# Mutating a minibinder against dissimilatory sulfite reductase subunit gamma

Our target was the gamma subunit of a bacterial dissimilatory-type sulfite reductase.

Target sequence: MAVIEYEGATIELDDDGYLADMNTWNDTVANALAEREGLSPLTYDQLDILMFMRQFYQKHSFFPIVHAVCKNVRQPGDCVSDEFMDPVTAWKIAGLPKPDDEVIAYLKR

Starting binder: SEEEREERNEKALIELISKMHEEGKDDKKGKLAVLEAQGKYNKTSNAAVALAFAKKKREEYLAAKAQ

In silico complex, binder last:
Amino acid sequence: MAVIEYEGATIELDDDGYLADMNTWNDTVANALAEREGLSPLTYDQLDILMFMRQFYQKHSFFPIVHAVCKNVRQPGDCVSDEFMDPVTAWKIAGLPKPDDEVIAYLKR
Amino acid sequence: SEEEREERNEKALIELISKMHEEGKDDKKGKLAVLEAQGKYNKTSNAAVALAFAKKKREEYLAAKAQ
């Protein structure tokens, strides 16, 4: 369990560097997580992707379908990889729970 | 229209993947079937094709689990 400070906010992370409580996520938290991944500050296009990924997960409880994400935010191609390098990085910045190791391995290959 | 048909197929695909997720969330093969169905949609950008693929993967998973 780690605690970080970012722009006056105190942010709690789990042992793997994921946001401890996804319900504490907001734009400030997102930028703090993005800084840890080398992607701060987040653009509005990046924030749109993150918000839809969160909405998808909150509704369906599984890893978002990348094509559905990009259609919804009206960004061309593989917008998640274009904006975040890979889907796991985007998921982490979205403040969602760490995926199972099998899921991470599949998404990184 | 083609757009309406694609949206119906996408909705059906998401519903099927949600069902596959619940069926296989405690099983590595089940998790893989979900990821493969998602990957088919990501690669083809075609909800009808991905839906057919997902149905086949689900049937294969359930048959293997029943053994």
């Amino acid at each position: 369990m780690a605690v970080i400070e970012y722009e006056g906010a105190t942010i709690e992370l789990d042992d793997d560097g994921y946001l401890a409580d996804m319900n504490t996520w907001n734009d400030t938290v997102a930028n703090a997580l993005a800084e840890r991944e080398g992607l701060s500050p987040l653009t509005y296009d990046q924030l749109d992707i993150l918000m839809f990924m969160r909405q998808f997960y909150q509704k369906h409880s599984f890893f978002p379908i990348v094509h559905a994400v990009c259609k919804n935010v009206r960004q061309p191609g593989d917008c998640v990889s274009d904006e975040f390098m890979d889907p796991v990085t985007a998921w982490k910045i979205a403040g969602l729970p760490k995926p199972d190791d099998e899921v991470i391995a599949y998404l990184k290959r | 229209s083609e757009e309406e048909r694609e949206e119906r197929n996408e909705k059906a695909l998401i519903e099927l993947i949600s069902k596959m997720h619940e069926e296989g969330k405690d099983d590595k093969k089940g998790k893989l079937a979900v990821l493969e169905a998602q990957g088919k949609y990501n690669k083809t950008s075609n909800a009808a094709v991905a839906l057919a693929f997902a149905k086949k993967k689900r049937e294969e998973y359930l048959a293997a689990k029943a053994q």

Every structure and binding effect described here was predicted by computation, not measured at the bench.

## Trial 1: Tyrosine in place of Leu35

We began with tyrosine in place of Leu35, on the binder's second helix, and predicted affinity fell. The leucine had rested against target Val103 and Tyr106, with a backbone hydrogen bond to the latter. Tyrosine kept all of that and also reached target Phe63, so the contacts did not explain the decline. Leucine stayed.

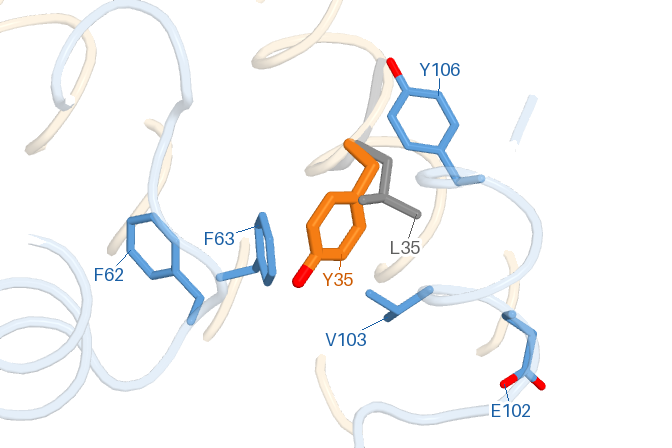
Tyrosine (orange) in place of binder Leu35 (gray), with target residues including Phe63, Val103 and Tyr106 in blue. Throughout, dashed lines are the polar contacts of just the one model drawn; the description keeps to bonds found in a majority of the models.

## Trial 2: Proline in place of Leu35

Proline in place of Leu35 was predicted to destabilize the complex severely. Where leucine had met target Val103 and Tyr106, there was now no reliable binding arrangement to inspect. Proline lacks the amide hydrogen that helical bonding needs, so it may have distorted the second helix.

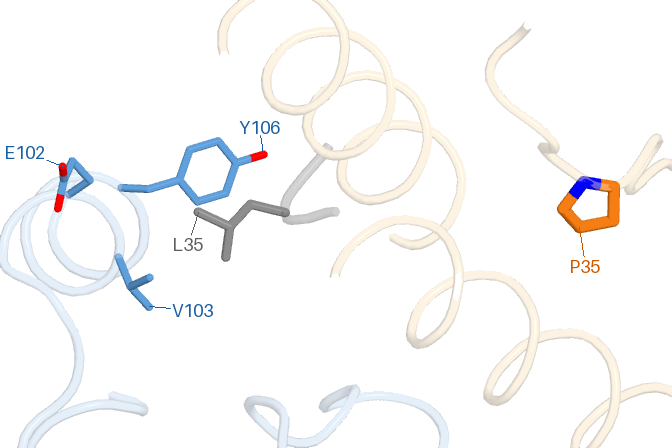
Proline in place of binder Leu35, overlaid on the earlier pose, with target Glu102, Val103 and Tyr106.

## Trial 3: Serine in place of Ile14

On the binder's first helix, serine in place of Ile14 made predicted affinity fall sharply. Isoleucine had leaned on the ring of target His60, and the variant could not be placed with confidence. A small, polar side chain probably offered too little surface to cover that ring.

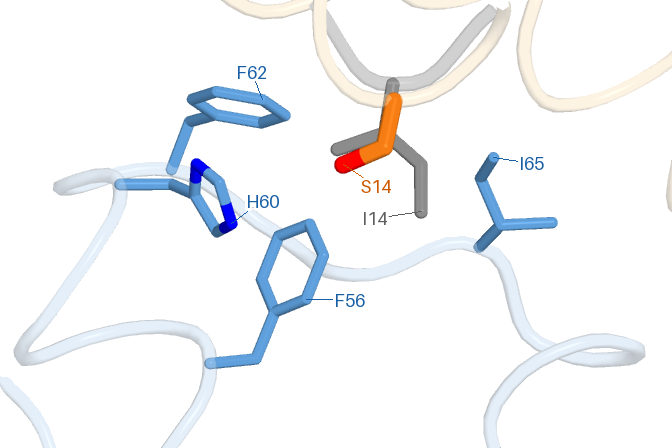
Serine in place of binder Ile14, with target Phe56, His60, Phe62 and Ile65.

## Trial 4: Phenylalanine in place of Tyr41

With phenylalanine in place of Tyr41, on the second helix, predicted affinity fell steeply. Either ring lay against target Ile65 and His67, and binder Asn42 even gained packing against target Val66. Only a hydroxyl had been removed, which suggested that it mattered, although these contacts did not show why.

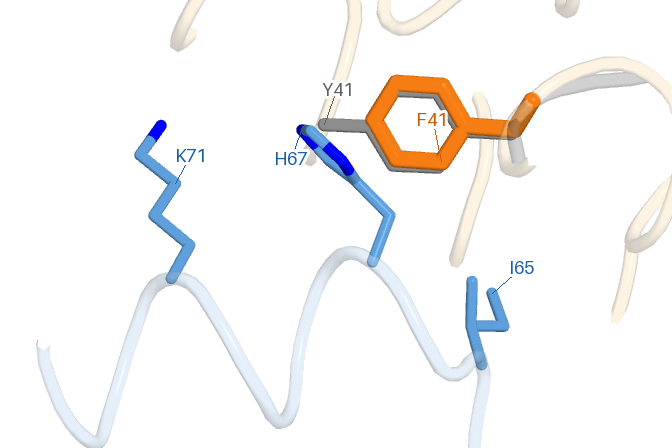
Phenylalanine in place of binder Tyr41, with target Ile65, His67 and Lys71.

## Trial 5: Lysine in place of Gln38, glutamate in place of Ala64

Lysine in place of Gln38 and glutamate in place of Ala64 were together predicted to destabilize the complex greatly. No trustworthy pose emerged. From the second helix, Gln38 had hydrogen-bonded to the backbone of target Phe63 and touched target Ile65, while Ala64, on the third, had no lasting target contact. Losing the glutamine's amide seemed the likelier cause, but neither mutation was tested alone.

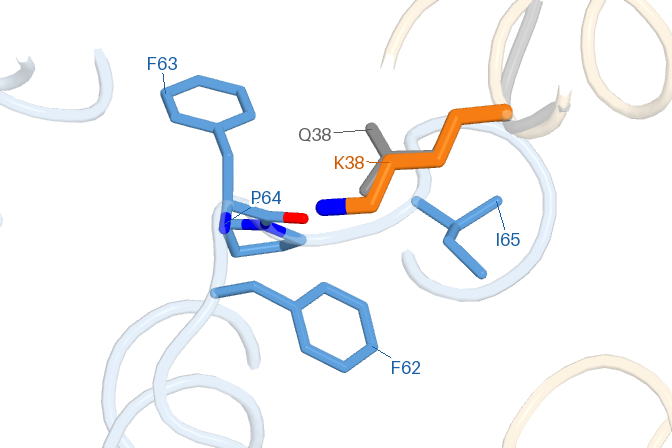
Lysine in place of binder Gln38, overlaid on the earlier pose, with target Phe62 through Ile65.

## Trial 6: Phenylalanine in place of Leu32

Next came phenylalanine in place of Leu32, and a large fall in predicted affinity. This second-helix leucine had sat against target Tyr106, whereas the variant found no convincing position on the target. Both side chains are hydrophobic, so the ring's bulk or shape may have been the difficulty.

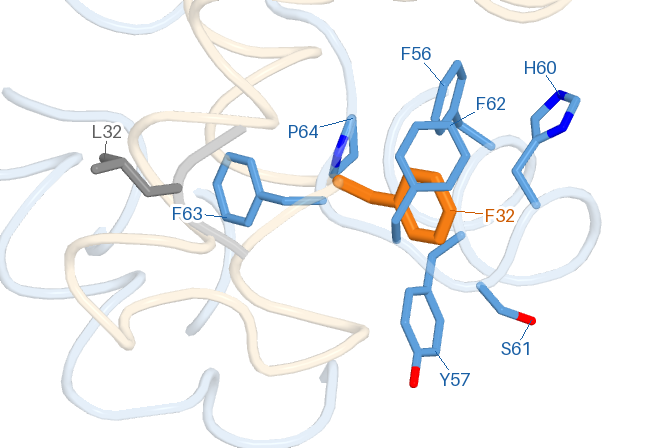
Phenylalanine in place of binder Leu32, overlaid on the earlier pose, with target residues including Phe56, His60 and Phe62.

## Trial 7: Leucine in place of Ile14

Leucine in place of Ile14 was predicted to destabilize the complex. It preserved the contact with target His60 and added target Phe56, leaving no obvious loss to blame. Perhaps isoleucine, which branches closer to the backbone, fitted this aromatic patch more comfortably.

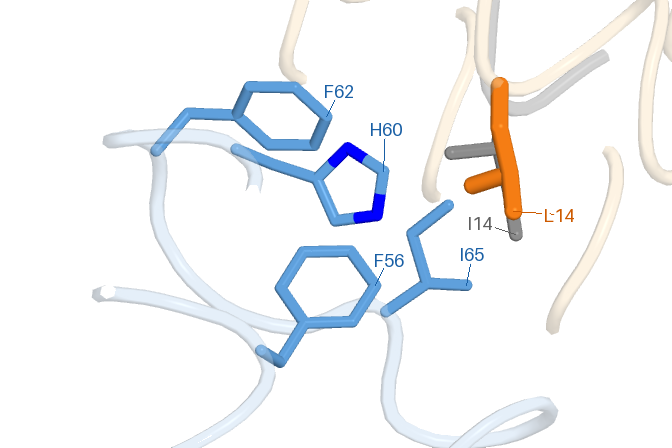
Leucine in place of binder Ile14, with target Phe56, His60, Phe62 and Ile65.

## Trial 8: Phenylalanine in place of Lys28, serine in place of Asn42

When the second helix took phenylalanine in place of Lys28 and serine in place of Asn42, predicted affinity fell a long way. The lysine had lain against target Glu102, and the asparagine had hydrogen-bonded to the target backbone at Val66 and His67. The variant had no dependable pose. Removing a positive charge beside an acid, shortening a hydrogen-bonding side chain, or both could have been responsible.

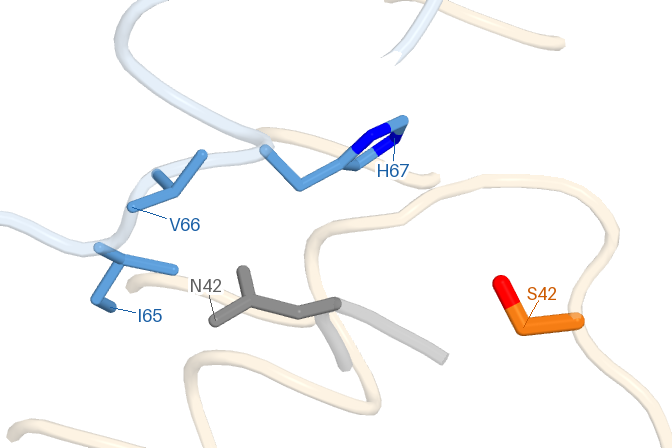
Serine in place of binder Asn42, overlaid on the earlier pose, with target Ile65, Val66 and His67.

## Trial 9: Isoleucine in place of Leu32, lysine in place of Ser45

With isoleucine in place of Leu32 and lysine in place of Ser45, predicted affinity rose. Isoleucine maintained the packing against target Tyr106, though binder Leu35 lost its backbone hydrogen bond to that residue. In a binder loop, Ser45 had only grazed target His67, and the longer lysine settled against it. That reach may have helped, but the credit could not be divided. Both mutations entered the baseline.

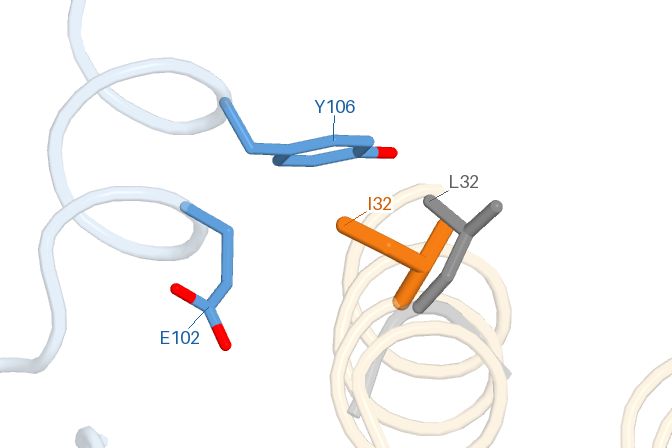
Isoleucine in place of binder Leu32, with target Glu102 and Tyr106.

## Trial 10: Isoleucine in place of Glu10, leucine in place of Ile14

Isoleucine in place of Glu10, paired with leucine in place of Ile14, was predicted to destabilize the complex strongly. On the first helix, Glu10's salt bridge to target Lys71 gave way to simple packing, and position 14 traded target His60 for Phe56. Binder Tyr41 also lost a hydrogen bond that it made to target Lys71 in the new baseline. Depriving that charge of polar partners was plausibly costly, though Leu14 had already fared poorly alone.

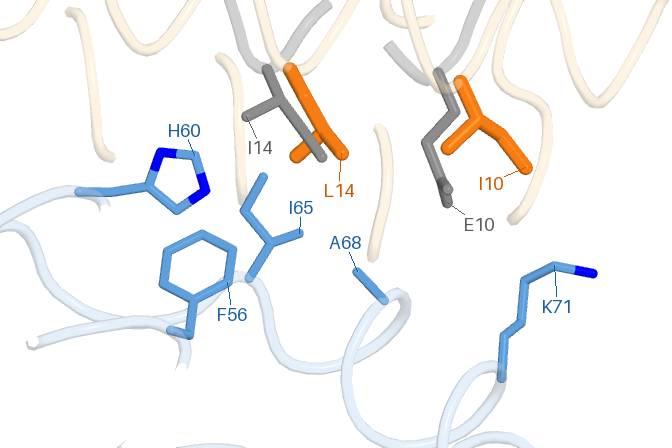
Isoleucine in place of binder Glu10 and leucine in place of Ile14, with target Phe56, His60 and Lys71.

## Trial 11: Aspartate in place of Leu35

Aspartate in place of Leu35 sent predicted affinity far below the baseline. It still touched target Tyr106 and made a backbone hydrogen bond there, but let go of target Val103. Binder Ile14 gained target Phe56, while binder Ile32 lost target Tyr106 and binder Tyr41 lost its bond to target Lys71. A short, charged side chain was probably expensive to bury against this hydrophobic surface.

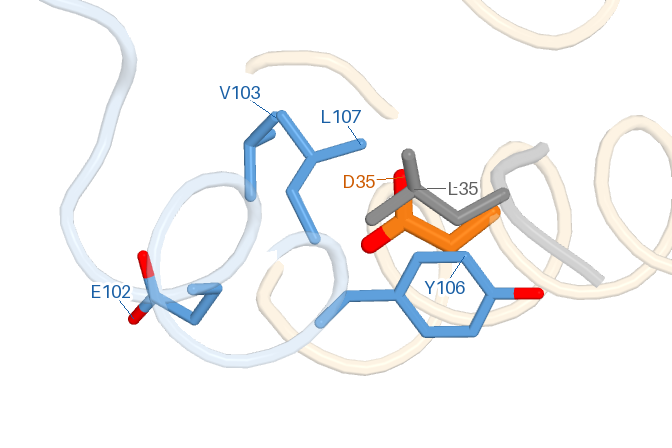
Aspartate in place of binder Leu35, with target Glu102, Val103, Tyr106 and Leu107.

## Trial 12: Glycine in place of Ser18

Glycine in place of Ser18, on the first helix, was predicted to stabilize the complex. Neither residue did more than brush target Phe62, but binder Ile14 now reached target Phe56. Glycine usually weakens a helix; here, removing the side chain may have let the helix settle more favorably against the target. The mutation was carried forward.

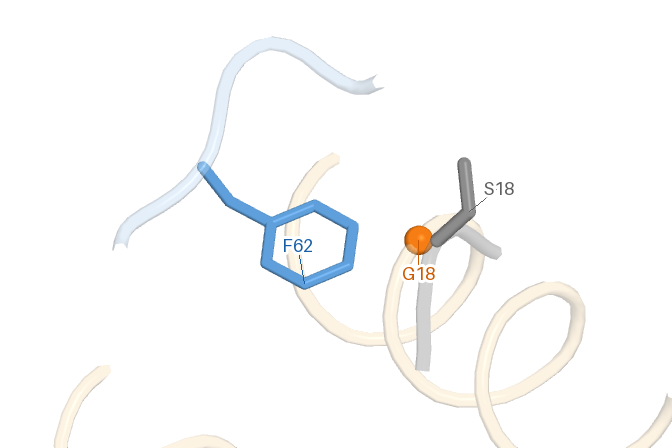
Glycine in place of binder Ser18, with target Phe62.

## Trial 13: Arginine in place of Lys45

Arginine in place of Lys45 left predicted affinity essentially unchanged. Like lysine, it lay against target His67, and it extended to target Gly77 without evident benefit. This loop position seemed to accept either long, positive side chain, and the baseline kept lysine.

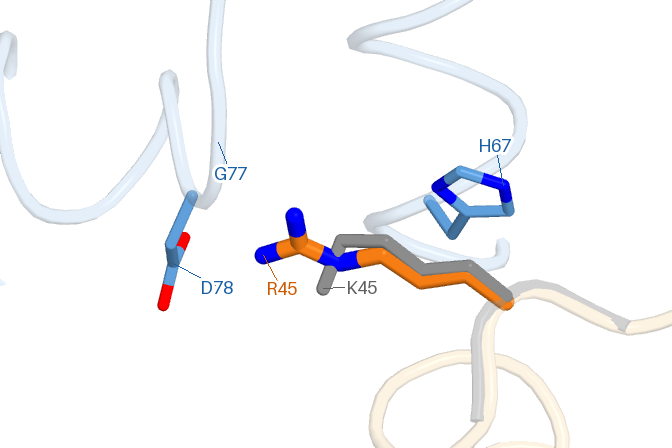
Arginine in place of binder Lys45, with target His67, Gly77 and Asp78.

## Trial 14: Phenylalanine in place of Tyr41

Phenylalanine in place of Tyr41 came up again on the updated baseline, and predicted affinity fell. Packing against target Ile65 and His67 survived, but the hydrogen bond to target Lys71 disappeared. That loss may have contributed, yet it could not be the whole story: the mutation had done more damage in the starting design, where no such bond was evident.

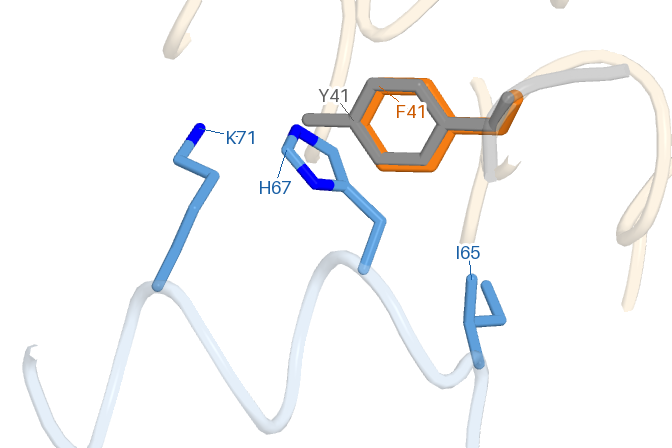
Phenylalanine in place of binder Tyr41, with target Ile65, His67 and Lys71.

## Trial 15: Phenylalanine in place of Asn42

Putting phenylalanine in place of Asn42 was predicted to destabilize the complex badly. Asparagine had nestled against target Val66 and bonded to the target backbone there and at His67. The variant could not be positioned reliably. A bulky ring with no hydrogen-bonding groups was presumably a poor partner for exposed backbone.

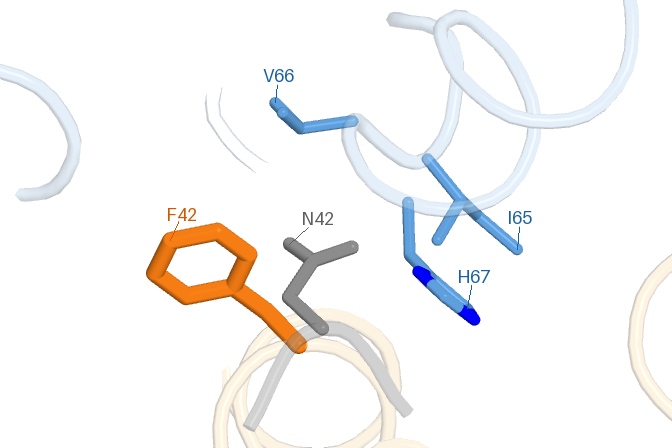
Phenylalanine in place of binder Asn42, with target Ile65, Val66 and His67.

## Trial 16: Glycine in place of Asn42, asparagine in place of Lys45

Glycine in place of Asn42 came with asparagine in place of Lys45, and predicted affinity fell heavily. Glycine gave up the bonds to the target backbone and scarcely reached target His67, which the new Asn45 both touched and hydrogen-bonded. Elsewhere, binder Glu6 formed a salt bridge with target Lys71, and binder Leu13 and Lys31 gained packing against target Ile65 and Glu102, respectively. These gains did not compensate. Losing Asn42 was the natural suspect, although this pair did not isolate it.

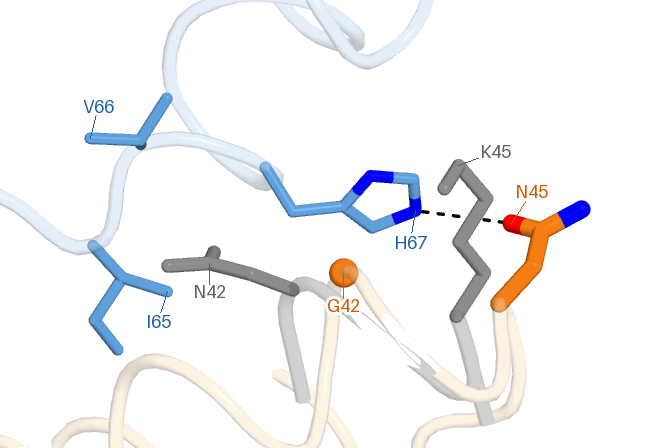
Glycine in place of binder Asn42 and asparagine in place of Lys45, with target Ile65, Val66 and His67.

## Trial 17: Tyrosine in place of Leu35

Tyrosine in place of Leu35 came up again on the updated baseline, and predicted affinity rose. By now the leucine touched target Leu107 as well as Val103 and Tyr106. Tyrosine held those contacts and added target Phe63. Binder Ile14, Lys31 and Glu36 also gained packing against target Phe62, Glu102 and Tyr106, respectively, and the mutation was kept.

Tyrosine had reached target Phe63 in the first trial too, so that contact alone could not explain the reversal. The intervening mutations may have seated the binder in a way that better accommodated the ring.

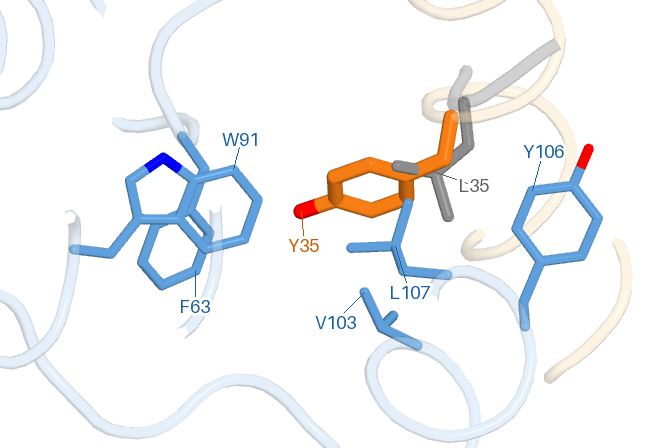
Tyrosine in place of binder Leu35, with target Phe63, Trp91, Val103, Tyr106 and Leu107.

## Gly18, Ile32, Tyr35 and Lys45 together

That variant was the best overall, with glycine in place of Ser18, isoleucine in place of Leu32, tyrosine in place of Leu35 and lysine in place of Ser45. Its predicted affinity stood far above the starting design's, and its interface was modelled with confidence.

Final binder: SEEEREERNEKALIELIGKMHEEGKDDKKGKIAVYEAQGKYNKTKNAAVALAFAKKKREEYLAAKAQ

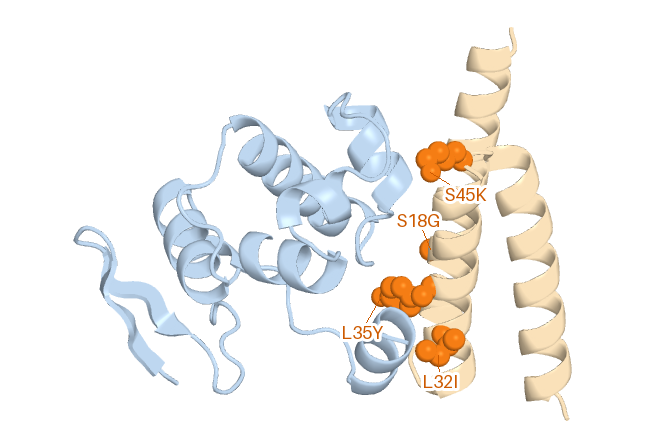
The whole final complex, with the target pale blue, the binder pale orange and side chains that differ from the start as orange spheres.

So what did this target want? The predictions favored well-fitted hydrophobic side chains over its aromatic surfaces. Binder Ile14 covered target Phe56, His60 and Phe62, with binder Ile17 and His21 also meeting that last ring, and glycine preferred to serine at nearby position 18. Binder Ile32 and Tyr35 covered the patch around target Tyr106, though tyrosine paid off only with the other mutations present.

They also favored keeping polar partners for the target's backbone and charges. Binder His21, Gln38 and Asn42 bonded to the target backbone at Ser61, Phe63 and His67. Binder Glu10 and Tyr41 engaged target Lys71, binder Lys28 and Lys31 faced the acidic patch of target Asp100 and Glu102, and lysine or arginine at binder position 45 suited target His67. The roles of binder Ile17, His21 and Lys31 rested on modelled contacts alone.

Within the binder, the predictions argued against proline or aspartate at 35, serine or leucine at 14, phenylalanine at 32 or 41, and every replacement tried for Asn42. They favored preserving shape and polar partners over simply adding contacts.